# Mutations at the interface between an antibody Fv and DinB

The target is the putative damage-inducible protein DinB from *Armatimonas rosea*: MLATLTAGLSEEQLNFTAGPERFTVREVVAHMADLEEVFLERLQRTVAEDEPFLPDWDEDQAALDNHYAQSALAETLARFTAHRASVLAFLAALPPAAWHRTSLRQDKRCDLLGMAAILLGHDGYHLKQLVEYREQILAGAVS

The starting Fv, with heavy (HC) and light (LC) chains each numbered sequentially: VH: EVQLLESGGGLVQPGGSLRLSCAASGFDIIDYKMNWVRQAPGKGLEWVSSISSFSGSTYYADSVKGRFTISRDNSKNTLYLQMNSLRAEDTAVYYCAGTLHFRGMSVWGQGTTVTVSS VL: DIQMTQSPSSLSASVGDRVTITCRSSQRIQRRTNWYQQKPGKAPKLLIFVITRLYSGVPSRFRGSGSETDFTLTISGLQPEDSATYYCQQQDYFGITFGGGTKVEIK

Backbone model:
């Protein structure tokens, strides 16, 4: 779906944003790729360790350090696709009991099922964002 | 238009409690790191607390840890600050402010005044 | 916590002057240093983020510079509407710190 939403966009269209401060198309894809990698590590640690403390991820610093504004769509799309495939393979291999294993982030406890639901919700939000961007692009907001 | 509007300030005695609200319009607060920033009379800006987008991670200045709780209700598009065990030094104008990604606090409310005195 | 030491605390200058405000952090900052302008009775306004980037609508006479621990806001060609208090800010992963402010007055 992500590949379809970004297919055929020009360099100028990849820099489209719906608001002056919001991520552009290319930045949203880069963000999603980084997040899939972060969540894969979180899921792996939650299975491998006993109720690990998971540090917060500084997504704002990642956007600066990983140069989202200059990111190449082909590279970030490939990274997202690879990390998503790894997440799906990891989840598919889990024994039923693993889904109830927990981790802590700040003072909040979350089980593996809840972590997967959070990832799906976040990805869904950004996919919806890209649908809205594509609609505005195709309506002539950017050629 | 993008707006933040604080409410809930007032006069309270030391040891008392107040709950501040910040209603957002023109944008969804789930996208933003939301902040409380205060300014005592004649003094500079002091960061109080933040809540991250989506994940809801919370952060507090040392001066308020254990006494203040930041929260939000995304369905009401509203940020909250629960202030307990108030002290005279908590007297200030309290601003809410929004940060999108790494861009600093680009959206500010007009502030609500909290006065803590006997 | 990171401390931001801002200087001078106040200055007085004429229209057209070039003024410089400095901010020093107690620790190295990974590029998230911001600057704000505040006029009496008003909320602060974002001027500059990520050390050098002008926020939308900010006049080009404002310029940010610096790295690691030392940061500077420069106003080239001071205007009457620039009379305000200016704050630097760092945004660390675990917290946010403002400088003490610099009051700029027009002679």
């Amino acid at each position: 779906m992500l590949a379809t939403l970004t297919a055929g966009l020009s360099e100028e269209q990849l820099n489209f944003t719906a608001g002056p401060e919001r991520f552009t198309v290319r930045e949203v894809v880069a963000h999603m790729a980084d997040l899939e990698e972060v969540f894969l590590e979180r899921l792996q640690r939650t299975v491998a360790e006993d109720e690990p403390f998971l540090p917060d991820w500084d997504e704002d610093q990642a956007a600066l350090d990983n140069h989202y504004a200059q990111s190449a769509l082909a590279e970030t799309l490939a990274r997202f696709t690879a990390h998503r495939a790894s997440v799906l393979a990891f989840l598919a291999a889990l024994p039923p009991a693993a889904w109830h294993r927990t981790s802590l982030r700040q003072d909040k406890r979350c089980d593996l099922l809840g972590m997967a639901a959070i990832l799906l919700g976040h990805d869904g939000y950004h996919l919806k964002q890209l649908v809205e961007y594509r609609e505005q692009i195709l309506a002539g907001a950017v050629s | 238009e993008v707006q933040l509007l604080e409410s809930g300030g007032g006069l309270v005695q030391p040891g008392g409690s107040l709950r501040l609200s910040c209603a957002a319009s023109g944008f969804d607060i789930i996208d933003y790191k939301m902040n409380w920033v205060r300014q005592a009379p004649g003094k500079g800006l002091e960061w109080v607390s933040s809540i991250s987008s989506f994940s809801g991670s919370t952060y507090y200045a040392d001066s308020v840890k254990g006494r203040f709780t930041i929260s939000r209700d995304n369905s009401k598009n509203t940020l909250y600050l629960q202030m307990n065990s108030l002290r005279a030094e908590d007297t200030a104008v309290y601003y809410c402010a929004g940060t999108l990604h790494f861009r600093g606090m680009s959206v500010w409310g007009q502030g609500t005044t909290v006065t803590v005195s006997s | 916590d990171i401390q931001m030491t801002q200087s001078p605390s106040s200055l007085s200058a004429s229209v057209g002057d070039r003024v410089t405000i400095t901010c020093r952090s107690s620790q190295r900052i990974q590029r998230r240093t911001n600057w704000y302008q505040q006029k009496p009775g008003k909320a602060p306004k974002l001027l500059i983020f990520v050390i050098t980037r002008l926020y939308s609508g900010v006049p080009s006479r404002f310029r940010g510079s610096g790295s690691e621990t030392d940061f500077t806001l420069t106003i080239s060609g001071l205007q009457p509407e620039d009379s305000a208090t200016y704050y630097c800010q760092q945004q660390d992963y675990f917290g946010i710190t403002f400088g003490g402010g610099t009051k700029v007055e027009i002679k």

The structures and binding effects described here, however plausible, are computed predictions and not measurements.

## CDR-H2 and the surrounding loops

The first variant, HC p.Ser55Glu, replaces a serine that only grazes target Arg105. By the model's reckoning, it is a far stronger binder than the starting Fv, and it becomes the best design so far. The glutamate forms salt bridges with target Arg42 and Arg105 and packs against Phe39 and Arg105. Its reach and charge probably suit this basic patch, outweighing the hydrogen bonds that LC Tyr93 loses to the target backbone.

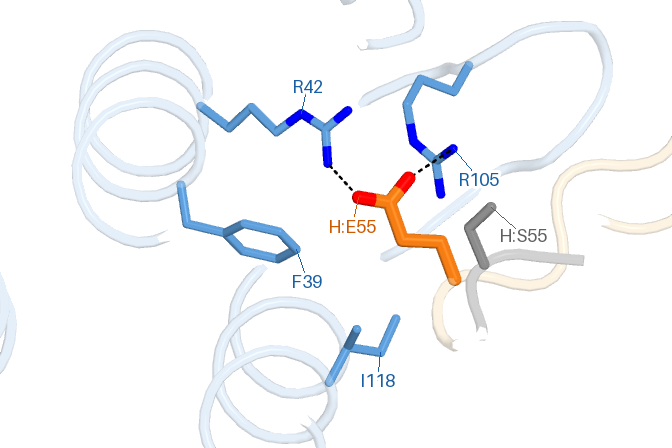
HC p.Ser55Glu, with the old side chain in gray, the new in orange, and target Phe39, Arg42, Arg105 and Ile118 in blue. In every panel, a dashed line is a polar contact in that particular model; the discussion ignores those that don't recur across predictions.

HC p.Phe54Leu/p.His101Ile removes two rings, the first resting on target His122 and Tyr125, the second on Phe23. Predicted binding after these mutations is far weaker. The model cannot place the Fv reliably, so no contacts reveal which mutation is responsible.

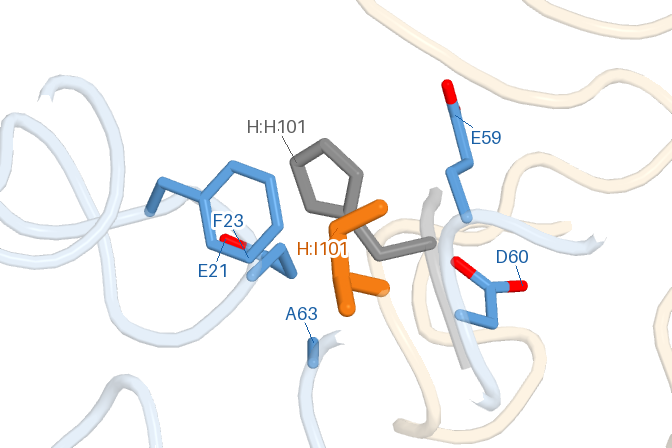
HC p.His101Ile near target Phe23, Glu59 and Asp60.

HC p.Tyr59Arg/p.His101Gly alters the same histidine and a tyrosine that hydrogen-bonds to target Asp56 and lies against Gln106. For this variant, the computed strength of binding shrinks sharply. The arginine finds no lasting partner, the glycine scarcely reaches target Phe23, and HC Arg103 loses hold of target Glu21. Lost ring packing and a looser CDR-H3 may both contribute.

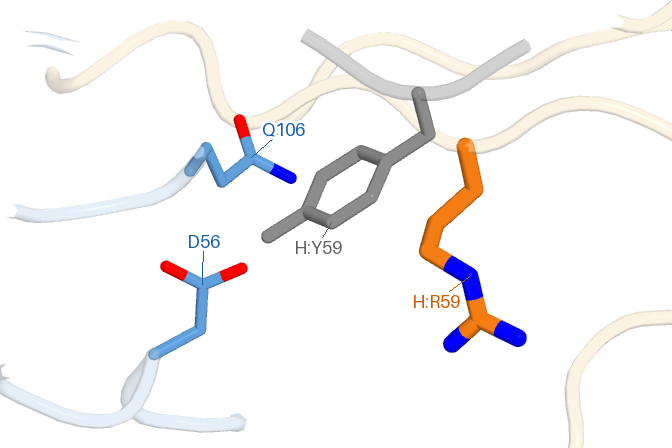
HC p.Tyr59Arg beside target Asp56 and Gln106.

HC p.Asp31Thr replaces an aspartate that pairs with target Arg22 and touches Tyr125. The modelled interface binds much as before, and the mutation is not kept. Threonine retains the tyrosine contact without the salt bridge, suggesting that this charge pair contributes little overall.

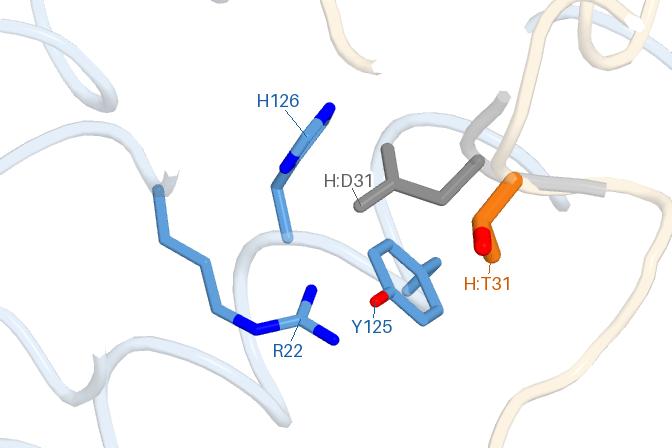
HC p.Asp31Thr beside target Arg22 and Tyr125.

HC p.Phe54Asn/LC p.Arg31Trp changes the ring on target His122 and Tyr125, together with an arginine that lies along target Leu64 and pairs with Asp65. If both mutations are made, binding is likely to be far poorer. No dependable complex emerges. A small polar residue may serve the aromatic patch badly, or the bulky tryptophan may not fit.

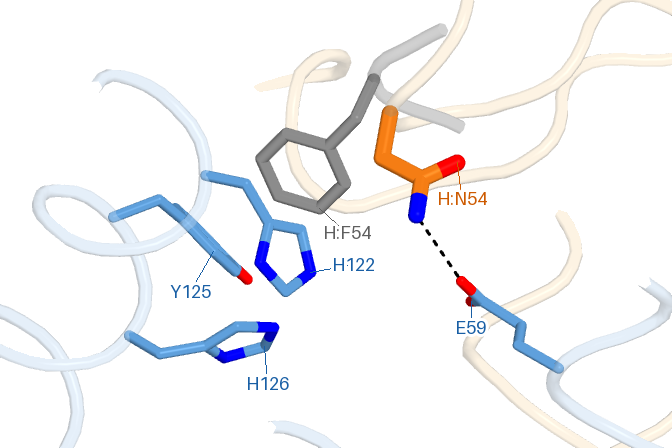
HC p.Phe54Asn facing target His122 and Tyr125.

HC p.Phe54Tyr/p.Ser106Arg adds a hydroxyl to that same ring and replaces a serine hydrogen-bonded to target Glu21. The model rates this variant a far weaker binder than the best design so far. Its position on the target is uncertain, so crowding by either larger side chain is only a possible explanation.

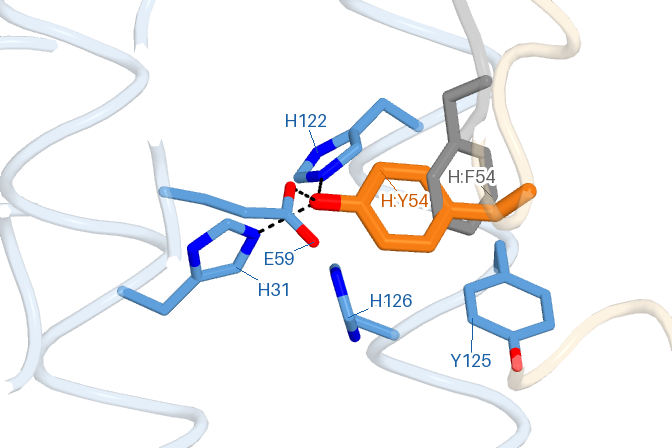
HC p.Phe54Tyr among target Glu59, His122, Tyr125 and His126.

In HC p.Ser57Asp/p.Arg103His, the outgoing serine hydrogen-bonds to target Arg105, while the outgoing arginine rests on target Glu21 and bonds to the backbone of Pro20 and Glu21. Predicted binding after the exchange is stronger, and both mutations join HC Glu55 in the best design so far. The aspartate forms a salt bridge with target Arg105 and touches Gln106, despite lying near the like-charged Asp56. The histidine preserves packing against target Glu21. The added charge pair is a plausible cause, although neither mutation is tested alone.

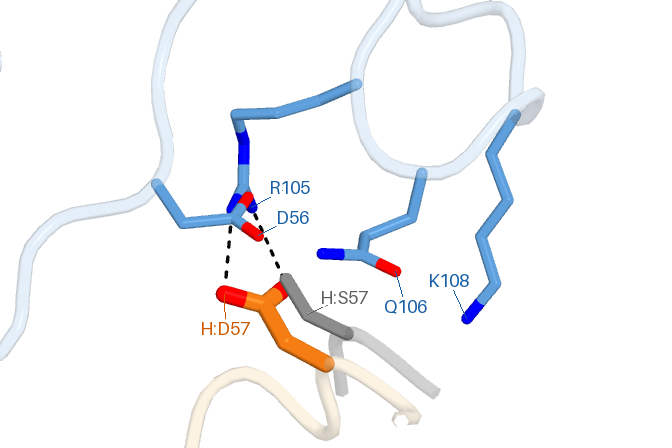
HC p.Ser57Asp beside target Asp56, Arg105 and Gln106.

## The target helices bearing Leu64 and Tyr125

HC p.His101Arg/LC p.Arg32Tyr replaces the histidine on target Phe23 and an arginine that bridges target Asp58 and Asp60 while contacting Gln61 and Leu64. The expected strength of binding falls steeply. HC Arg101 still meets target Phe23, but LC Tyr32 keeps only the leucine contact. Removing a positive charge from this acidic stretch probably costs binding, though the lost histidine may matter too.

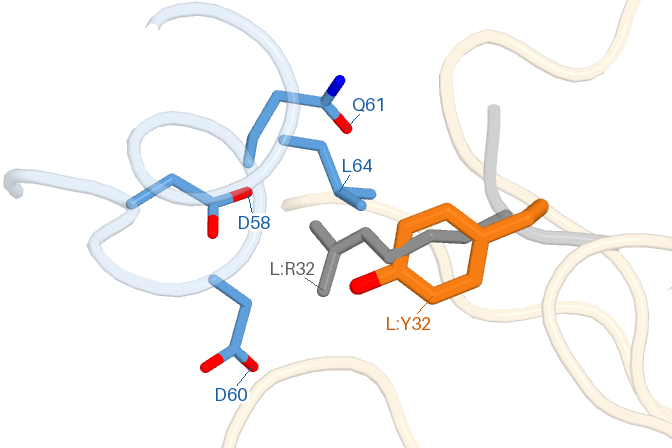
LC p.Arg32Tyr facing target Asp58, Asp60, Gln61 and Leu64.

HC p.Phe102Val/LC p.Asp92Asn changes a ring lying on target Ala63 and Leu64 and an aspartate that merely brushes target Asp58 and Gln61. For this variant, the interface is predicted to bind about as well, and neither mutation is retained. Valine packs against target Asp60 and Leu64, while asparagine makes no stable contact. A smaller hydrophobic residue apparently suffices in this combination.

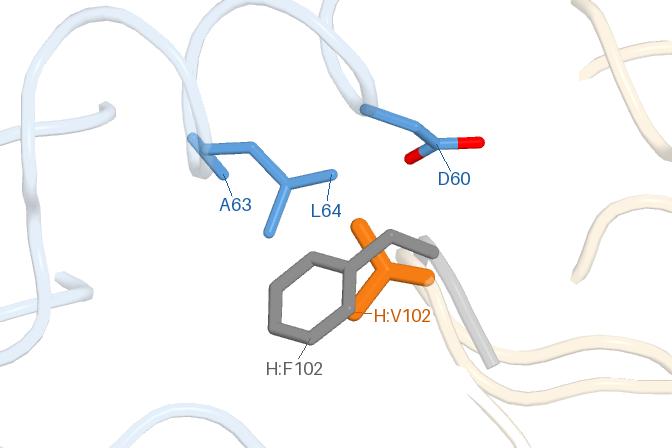
HC p.Phe102Val against target Asp60, Ala63 and Leu64.

HC p.Phe54Leu now appears alone, replacing the ring on target His122 and Tyr125. If it is made, binding is likely to be comparable, so phenylalanine stays. Leucine covers both residues, although HC Ser53 loses its bond to target Glu59 and HC Glu55 disengages from target Phe39 and Arg42. Hydrophobic bulk seems sufficient here, which points to HC p.His101Ile, or the pairing, as the source of the earlier loss.

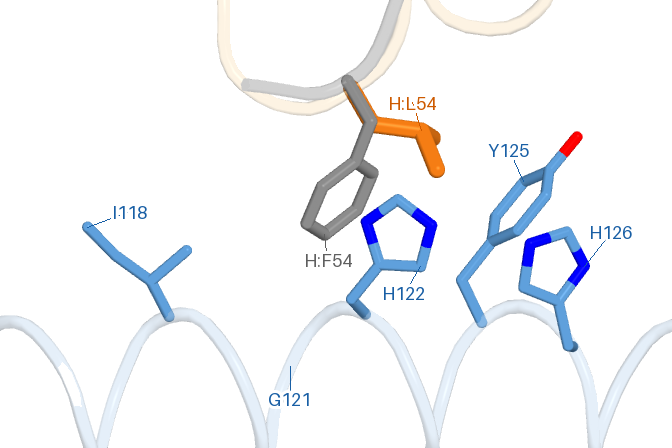
HC p.Phe54Leu against target Gly121, His122 and Tyr125.

HC p.Asp31Asn/LC p.Arg31Lys alters two residues that form salt bridges, with target Arg22 and Asp65 respectively. By the model's estimate, the variant is about as good a binder as the best design so far, which stands. Asparagine still rests on target Tyr125, whereas lysine has no persistent contact. Both bridges appear dispensable, perhaps because water competes for these charges.

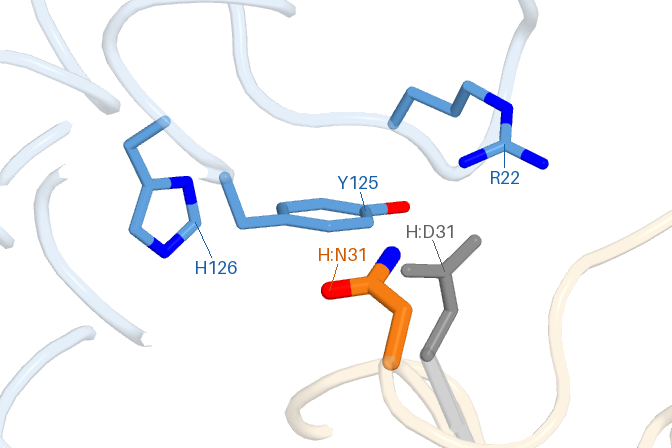
HC p.Asp31Asn near target Arg22, Tyr125 and His126.

HC p.Asp31Gly/p.Ser53Arg removes the side chain contacting target Arg22 and Tyr125 and replaces a serine bonded to target Glu59. Computed binding afterwards is about the same, and the pair is set aside. Glycine hardly reaches the target, but arginine forms a salt bridge with target Glu59 and hydrogen bonds with His122 and His126. The cost of burying its charge may offset these additions.

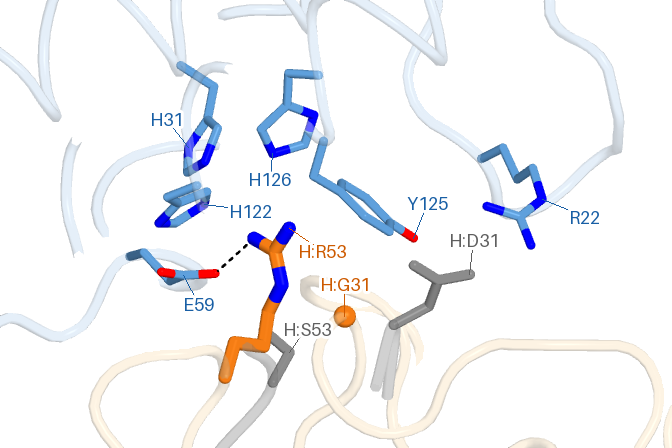
HC p.Asp31Gly/p.Ser53Arg with target Arg22, Glu59, His122, Tyr125 and His126.

## The target's Glu21 loop and Leu64 patch

HC p.Tyr32Arg/LC p.Tyr55Gly replaces two tyrosines, the first just touching target Arg22, the second packed against and hydrogen-bonded to Glu21. The predicted strength of binding persists, and the best design so far is unchanged. Glycine loses contact, while the new arginine pairs with target Glu21 but approaches the positive Arg22. These gains and losses may roughly cancel.

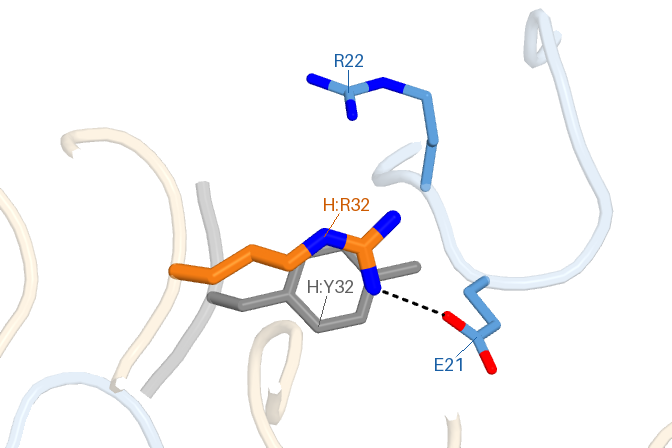
HC p.Tyr32Arg beside target Glu21 and Arg22.

HC p.Tyr59Leu/p.Phe102Leu substitutes leucine for the rings on target Asp56 and Gln106 and on target Ala63 and Leu64. The modelled interface binds far worse. HC Leu59 makes no sustained contact, and HC Leu102 retains only target Leu64. Since valine appears tolerated at HC position 102, loss of the tyrosine's packing and hydrogen bond is the likelier cause.

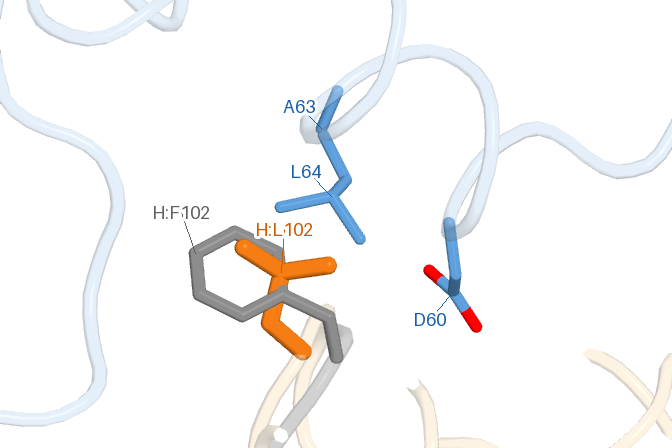
HC p.Phe102Leu near target Asp60, Ala63 and Leu64.

LC p.Arg53Phe changes an arginine at the very edge of target Leu64. With this mutation, binding is likely to be comparable, and it is not carried forward. The ring does not settle on the target, suggesting that the position is peripheral.

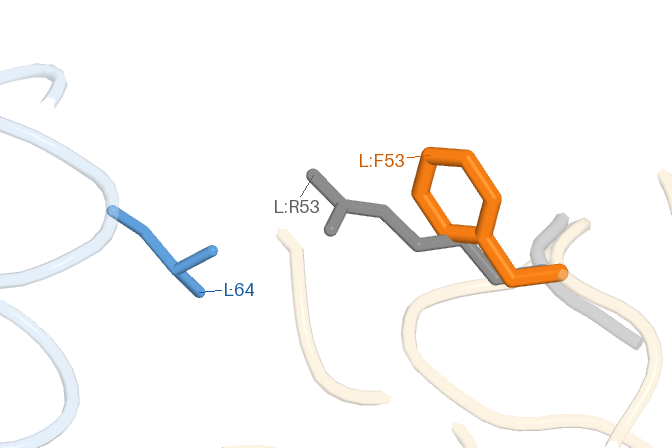
LC p.Arg53Phe near target Leu64.

HC p.Leu100Met/p.Phe102Tyr changes a leucine lying against target Glu21 and Arg22 and the ring on target Ala63 and Leu64. By the model's reckoning, this variant is a stronger binder than the best design so far, and both mutations are kept. Each new residue retains its predecessor's partners. Elsewhere, HC Asp31 gains packing against target Arg22, HC Glu55 trades target Arg42 for His122, and HC Tyr59 leaves target Gln106. A subtly better fit is possible, but the contacts do not clearly explain the gain.

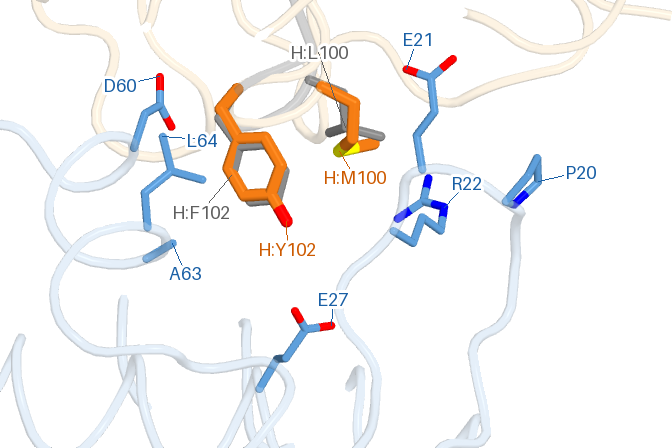
HC p.Leu100Met/p.Phe102Tyr with target Glu21, Arg22, Ala63 and Leu64.

## The interface as a whole

The best design overall carries HC p.Ser55Glu/p.Ser57Asp/p.Leu100Met/p.Phe102Tyr/p.Arg103His. Its interface is modelled with confidence, and it is predicted to bind far better than the starting Fv.

Its sequence is: VH: EVQLLESGGGLVQPGGSLRLSCAASGFDIIDYKMNWVRQAPGKGLEWVSSISSFEGDTYYADSVKGRFTISRDNSKNTLYLQMNSLRAEDTAVYYCAGTMHYHGMSVWGQGTTVTVSS VL: DIQMTQSPSSLSASVGDRVTITCRSSQRIQRRTNWYQQKPGKAPKLLIFVITRLYSGVPSRFRGSGSETDFTLTISGLQPEDSATYYCQQQDYFGITFGGGTKVEIK

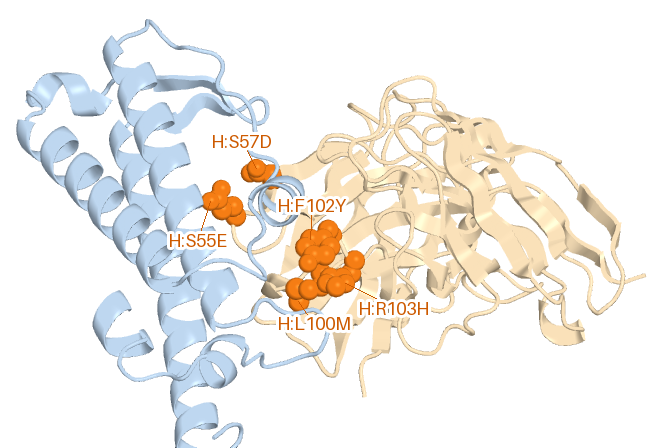
The final complex, with the target in pale blue, the Fv in pale orange and the mutated side chains as orange spheres.

The predictions favor acidic side chains facing target Arg105, most clearly glutamate at HC 55 and probably aspartate at HC 57. The acidic stretch at target Asp58 and Asp60 appears to want the opposite charge, supplied by LC Arg32. Packing comes from phenylalanine or leucine at HC 54 against target His122 and Tyr125, and from CDR-H3, where HC Met100 and His103 cover target Glu21 and HC Tyr102 covers target Ala63 and Leu64. These three CDR-H3 choices are supported only by paired mutations.

The salt bridges from HC 31 and LC 31 seem to matter less, as does the side chain at LC 53. The predictions argue against replacing HC Tyr59 on target Asp56, HC His101 on target Phe23, or LC Arg32, and against adding polarity at HC 54. Every variant that does so is expected to bind far worse, although each also carries a second mutation.